# Substitutions in an antibody Fv against MutT

The target is MutT from Cytophagales, an 8-oxo-dGTP pyrophosphatase of the NUDIX family. The site spans helix, strand and loop residues and is rich in charged side chains. All structures and binding outcomes here are computed, and none has been checked by experiment.

Target sequence: MMEELIPKLKARLKSGLPGDVAHQKMTPRLINGNRVRMKNSQTPRKGAVLVLLYQDADRWHFPLIQRPSYEGVHSGQMALPGGRMEPEDQNLIDTALRETHEEIGVPAANVEVLGQLSEFMVTASNHLVLPVVGYSPHKPSFTPDPREVAEVIRAPLDQLLNKDHLKEKEIEASGGFRLHSPYFELNDKVVWGATAMMLSEFVHILEDLT

Starting Fv: VH: QVQLQESGPGLVKPSETLSLTCTVSGFTKDNAKNHWVRQAPGKGLEWLGVIGPGAKTRYNTPFTSRLTISVDTSKNQFSLKLSSVTAADTAVYYCARKESKSPIHWGQGTLVTVSS VL: EIVLTQSPDFQSVTPKEKVTITCRASQSVDERLHWYQQKPDQSPKLLIKHATTLESGIPSRFSGSGSGTDFTLTINSLEAEDAATYYCQQYQAAPSTFGQGTKLEIK

Folding the sequences together gives this model.
């Protein structure tokens, strides 16, 4: 029941998390290569992202950002707001809130933290990412920083939960590699890769609330 | 263009409080980190501390009992207070400001001499 | 705290030569290292950010390399105006720290 979502979600996030079981549902497969690049790996860099829930006209949403198109690994991809830990952050929750403020202009004081999902290892970039779940009591105004954000998408939660929006296709990744990937279609955007795998765990959590 | 200017007394007596203000002009965002750095004559650079969004502070360990950094957003200023000064606190004091994804900006520095 | 050790402390250099300055961190700072130039009676000037990225407006004869614990600032074809003291700074961990400095003079 979407009524009382926030109290139920907050309570559920204190329990065991599905982790890899949920992530595997959205894992891309390499078509023209199958390679593990775990050579000389140091301690992973730490980062955090935010799933920020809010209502607009009685419908739940969360923001996604489209990264600007540059020559680079993550050019043009859909992502949750977030980034890398800085030394002034007290913890990774602070990292998620600070980066969200910097990227899309939502102050930390406007966010109630509900909990977190499982840490997620982004092997390609050697980053360990903490997905934080938060709630804004009011519909946020977004002020995106054009250096980090090309567009903010208000993704409807009901689309994320709707199986008609779960699809699969070939995706051309950086360097000309081809992947066969499941993805979420959210407001006509293709959400795949690490973002989709983290959202898969969130979907599992939300489905547990019924 | 963002510009920073330090101001305050150039001479402070031992055991008193050193007080400096950095005035920021040009333009600003609410996500900046504002730093204080000092340099004793003929010596290297020493980071003192930072104040960021929400007035969150972090101080260099030797200064935690003596140092206060504060901000006045209505005047576009941030400030340094260093209590119980000695001759060892004689230095050029710099303010610096980093807005996310923008270049860091430094003030021109102000010499503070601690002497009786 | 993370100690940064620069080498050399001092170097006298002929114009148009290549200059290399190193910075070694006592523990990994990843790429979170800056290089500054400071001339007498001036504030520090950022040259290289994030270990390898040239700051806007800085001449292309300056470059940075390295990650983790070992970093290098290179000046390809030194000019007279490059006589200054150079500092590395890490911002991976609080407190942020600077190297002791490297003074370059022109022969």

Numbering is sequential along each chain. Antibody residues are marked heavy-chain or light-chain, and each design is compared with the parent sequence, the best one so far.

## CDR-H3 and the target's glutamates

Is heavy-chain lysine 101 to leucine an upgrade? No, it is a predicted downgrade. The lysine forms a salt bridge with target Glu148, lies against that residue and Arg147, and hydrogen-bonds to Arg147 through its backbone. The leucine design yields no reliable pose, so its contacts are unknown. Leucine offers a hydrocarbon surface without a charge, which suggests that the charge matters here. Lysine stays.

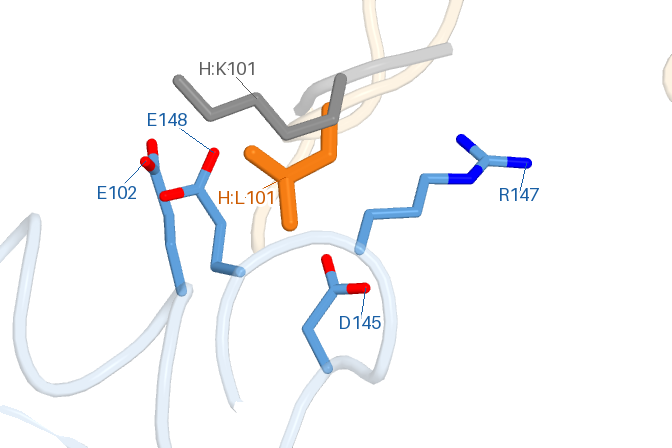
Heavy-chain lysine 101 to leucine, overlaid on the parent pose near target Glu102, Asp145, Arg147 and Glu148, with the old side chain gray, the new one orange and target residues blue. In every panel, a dashed line is a polar contact in that particular model; the text counts only contacts that most of the models share.

Judge heavy-chain serine 100 to glycine: does binding drop? No, predicted binding climbs steeply. Serine hydrogen-bonds to target Glu102 and rests against it, whereas glycine hardly reaches it. Next door, heavy-chain Lys101 trades its salt bridge with target Glu148 for bridges with Glu99 and Glu102, despite coming near the like-charged Arg98. Removing the serine side chain probably gives the lysine the room or backbone freedom to reach those helical glutamates. Glycine enters the parent sequence.

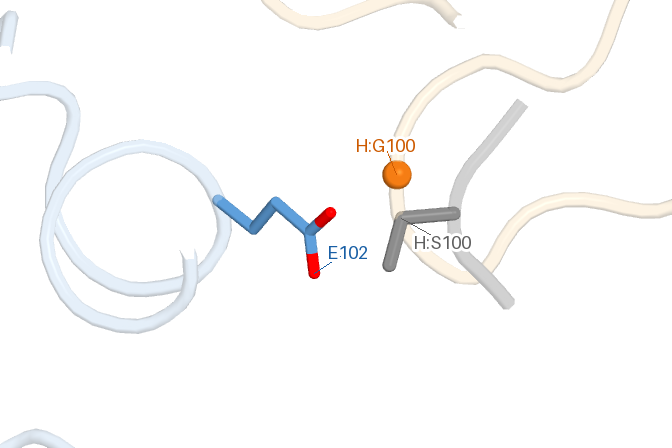
Heavy-chain serine 100 to glycine, beside target Glu102.

## CDR-H1 and CDR-L1

Does heavy-chain aspartate 30 to asparagine, with light-chain glutamate 31 to tryptophan, improve or worsen binding? It worsens predicted binding greatly. In the parent sequence, the aspartate hydrogen-bonds to target His101, and the glutamate forms salt bridges with target Arg45 and Arg84. Asparagine could still hydrogen-bond, but bulky, neutral tryptophan cannot supply an ion pair. With no trustworthy model of the complex, the loss cannot be assigned to either substitution, and both are dropped.

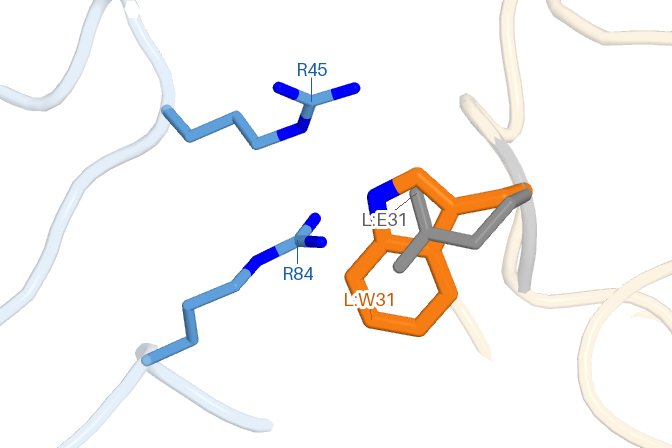
Light-chain glutamate 31 to tryptophan, overlaid on the parent pose near target Arg45 and Arg84.

Does light-chain arginine 32 to lysine hurt or help? It is predicted to hurt badly. The arginine lies against target Arg84 despite their shared charge, and hydrogen-bonds to the backbone of target Met85. The lysine design cannot be placed with confidence. Since the charge is preserved, the likely missing feature is arginine's flat guanidinium group, which can stack on another arginine while donating hydrogen bonds. Arginine stays.

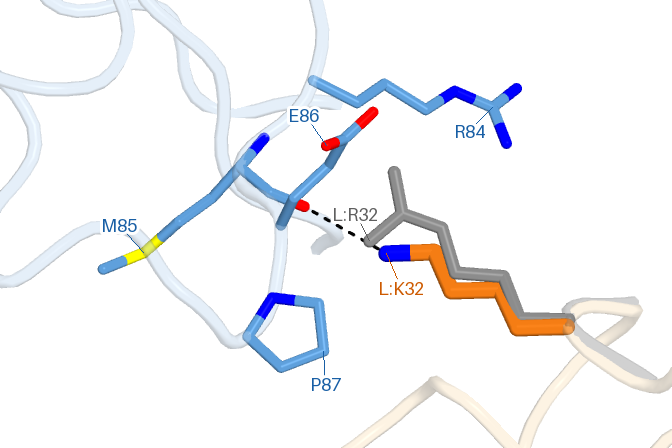
Light-chain arginine 32 to lysine, with target Arg84, Met85, Glu86 and Pro87.

Is the design with light-chain arginine 32 to asparagine a stronger binder? No, it is predicted to be far weaker, and again no dependable pose emerges. Asparagine removes the positive charge beside target Arg84, but is probably too short to reproduce the packing there or the hydrogen bond to Met85. Both replacements point to arginine's reach and shape, and the parent sequence keeps it.

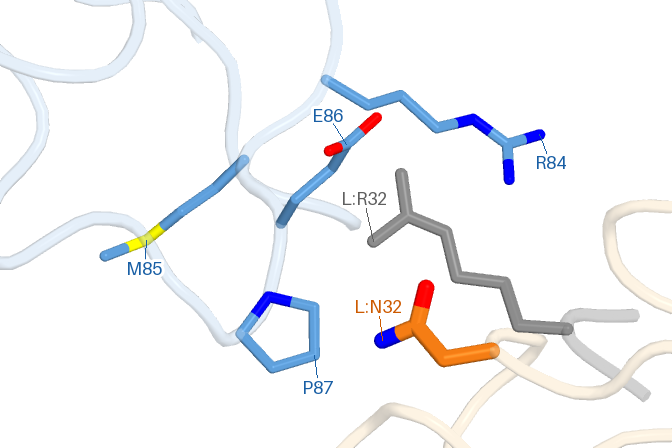
Light-chain arginine 32 to asparagine, with target Arg84, Met85, Glu86 and Pro87.

## CDR-H3, CDR-H2 and CDR-L3

Could you tell me whether heavy-chain glycine 100 to tyrosine, with heavy-chain lysine 101 to tyrosine, improves affinity? No, predicted affinity drops sharply. The glycine only skims target Glu102, while the lysine pairs with Glu99 and Glu102 and lies against Arg147 and Glu148. The tyrosines remove that charge and plausibly crowd the loop, though the pose is too uncertain to show this or to separate their effects. Neither is kept.

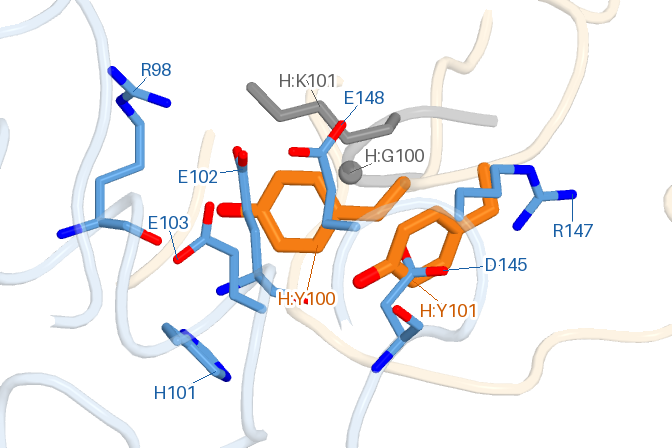
Heavy-chain glycine 100 to tyrosine and lysine 101 to tyrosine, overlaid on the parent pose near target Arg98, His101, Glu102, Arg147 and Glu148.

Is heavy-chain glycine 52 to leucine, with light-chain glutamine 92 to glutamate, an upgrade? Yes, a predicted upgrade. Leucine packs against target Glu88, where glycine makes no lasting contact. Glutamine only brushes target Arg84 and Pro87, but the similarly sized, negative glutamate forms a salt bridge with Arg84.

Elsewhere, heavy-chain Arg58 gains a hydrogen bond to the backbone of target Glu88, heavy-chain Val50 loses its packing on that residue, and heavy-chain Lys56 loses a salt bridge with target Asp94. The added packing, the matched charge or both may explain the gain. Both substitutions are carried forward.

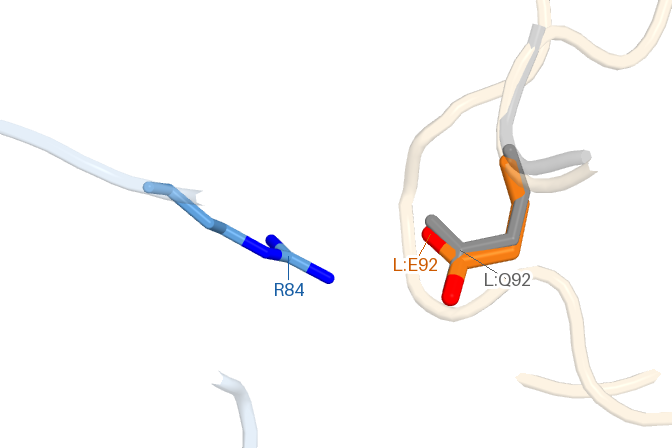
Light-chain glutamine 92 to glutamate, beside target Arg84.

Judge heavy-chain lysine 101 to asparagine, with light-chain glutamate 92 to tyrosine: does binding drop? Yes, predicted binding drops. Asparagine stays against target Glu148 and hydrogen-bonds to it, but lacks the lysine's salt bridges with Glu99 and Glu102. Tyrosine gives up the bridge with target Arg84 and merely grazes Arg84 and Pro87. Each substitution removes a complementary charge, so either could be responsible, and neither is kept.

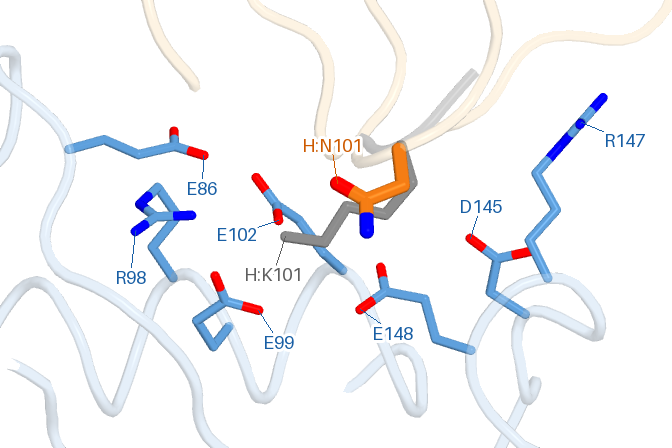
Heavy-chain lysine 101 to asparagine, among target residues including Arg98, Glu99, Glu102 and Glu148.

## Around target Arg45, Arg84 and Glu88

Does heavy-chain leucine 52 to isoleucine, with light-chain glutamate 31 to arginine, improve or worsen binding? Neither; the prediction looks neutral. Isoleucine sits against target Glu88 as leucine does, while arginine forfeits the glutamate's salt bridge with target Arg84 and finds no stable partner. Heavy-chain Val50 and Lys56 regain their contacts with target Glu88 and Asp94, respectively, which may compensate. An acid at light-chain position 31 thus seems dispensable in this setting. The parent sequence stands.

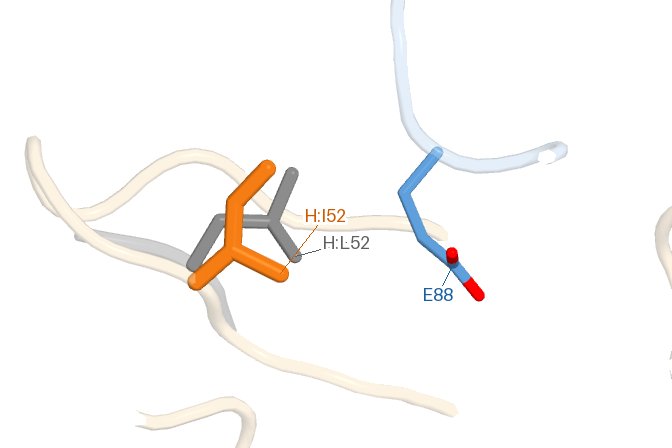
Heavy-chain leucine 52 to isoleucine, beside target Glu88.

Does light-chain glutamate 31 to aspartate, with light-chain glutamate 92 to lysine, hurt or help? It hurts predicted binding. The new aspartate keeps the salt bridge with target Arg84 and adds one with Arg45, but neighboring light-chain Asp30 loses its bridges to those arginines. Lysine cannot pair with target Arg84 and only glances off Pro87. Reversing a charge beside an arginine is a plausible cause, although the rearranged aspartates may contribute. Both substitutions are dropped.

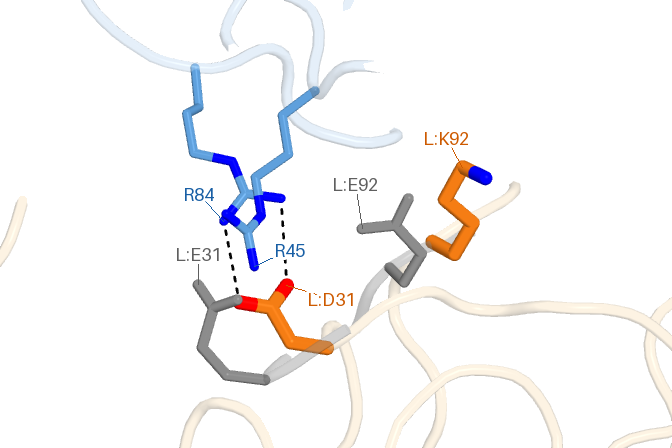
Light-chain glutamate 31 to aspartate and glutamate 92 to lysine, with target Arg45 and Arg84.

Is the design with heavy-chain proline 53 to leucine and light-chain aspartate 30 to tyrosine a stronger binder? No, it is predicted to be much weaker. Leucine packs against target His101, which proline scarcely meets, but heavy-chain Asp30 and Asn31 lose their contacts with that histidine. Tyrosine retains packing on target Arg45 and hydrogen-bonds to the Thr43 backbone, at the cost of salt bridges with Arg45 and Arg84.

Heavy-chain Arg58 also loses its hydrogen bond to the target Glu88 backbone. Heavy-chain Lys33 and Val50 gain packing on that glutamate, and heavy-chain Lys56 pairs with target Asp94, but these gains apparently cannot replace the lost contacts. Neither substitution is kept.

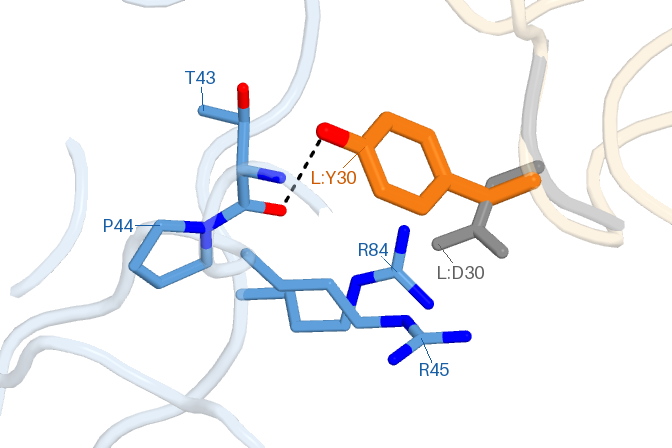
Light-chain aspartate 30 to tyrosine, with target Thr43, Pro44, Arg45 and Arg84.

Could you tell me whether heavy-chain lysine 33 to aspartate, with light-chain tyrosine 91 to leucine, improves affinity? No, computed affinity falls a long way. The lysine's salt bridges with target Glu86 and Glu88 give way to a negative charge near Glu88. Tyrosine and leucine both touch the target only lightly around Pro87. The charge reversal is therefore the likelier cause, though it is not tested alone, and a new bridge from light-chain Arg32 to target Glu86 does not rescue the design. Both substitutions are dropped.

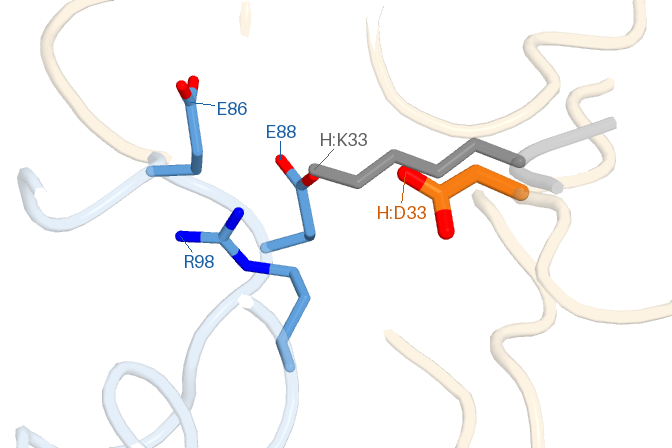
Heavy-chain lysine 33 to aspartate, with target Glu86, Glu88 and Arg98.

## The rim of the interface and target Pro87

Is heavy-chain threonine 28 to proline an upgrade? No, the prediction is more of a sidegrade. Neither residue makes a persistent contact with the target, and CDR-H1 seems to tolerate proline's stiffer backbone here. Threonine stays.

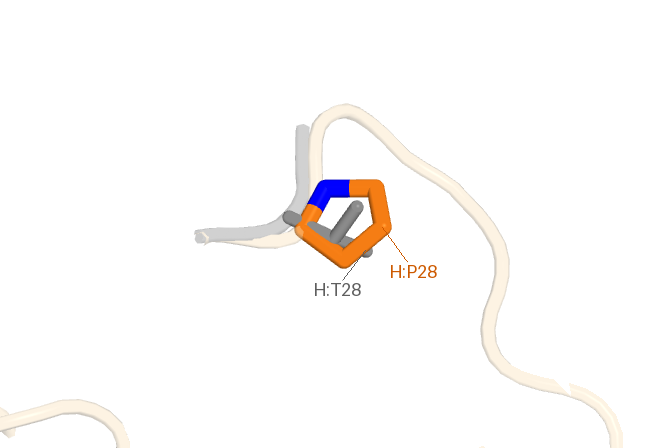
Heavy-chain threonine 28 to proline, with no target residue near enough to draw.

Judge heavy-chain serine 102 to glycine, with light-chain alanine 94 to leucine: does binding drop? No, predicted binding climbs. Serine and glycine alike only brush target Arg147. Alanine hardly reaches target Pro87, whereas the longer leucine packs against Pro87 and Glu88, whose ring and methylene groups offer nonpolar surface.

Heavy-chain Lys101 adds a salt bridge with target Glu86 and heavy-chain Lys33 gains packing on target Glu88, although heavy-chain Lys29 approaches the like-charged target Arg147. Leucine's packing and a more flexible CDR-H3 may each contribute, and both substitutions are kept.

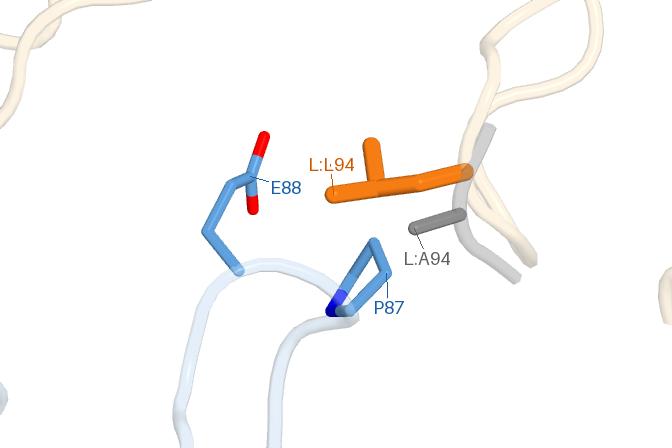
Light-chain alanine 94 to leucine, with target Pro87 and Glu88.

## The whole interface

The best design carries heavy-chain Leu52, Gly100 and Gly102 with light-chain Glu92 and Leu94. It is predicted to bind far better than the starting Fv, and its interface is modeled with confidence.

Final Fv: VH: QVQLQESGPGLVKPSETLSLTCTVSGFTKDNAKNHWVRQAPGKGLEWLGVILPGAKTRYNTPFTSRLTISVDTSKNQFSLKLSSVTAADTAVYYCARKEGKGPIHWGQGTLVTVSS VL: EIVLTQSPDFQSVTPKEKVTITCRASQSVDERLHWYQQKPDQSPKLLIKHATTLESGIPSRFSGSGSGTDFTLTINSLEAEDAATYYCQQYEALPSTFGQGTKLEIK

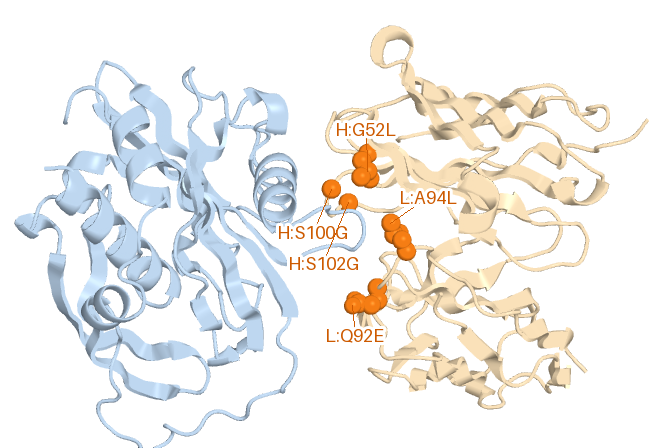
The final complex, with the target pale blue, the Fv pale orange and side chains that differ from the start as orange spheres.

The predictions favor charges matched to each patch of the site. Lysines at heavy-chain positions 33 and 101 together serve target Glu86, Glu88, Glu99 and Glu102. Acids at light-chain positions 30 and 31 face target Arg45 and Arg84, although position 31 appears more forgiving. Glutamate also seems favored at light-chain position 92, though it is never changed alone and its salt bridge is not among the final model's main contacts.

Shape matters as well. The models prefer arginine at light-chain position 32, glycine at heavy-chain position 100, and branched nonpolar side chains at heavy-chain position 52 and light-chain position 94, against the target's Pro87–Glu88 loop. They disfavor neutralizing or reversing the central lysines, replacing light-chain Arg32 even with lysine, and trading salt bridges for aromatic bulk.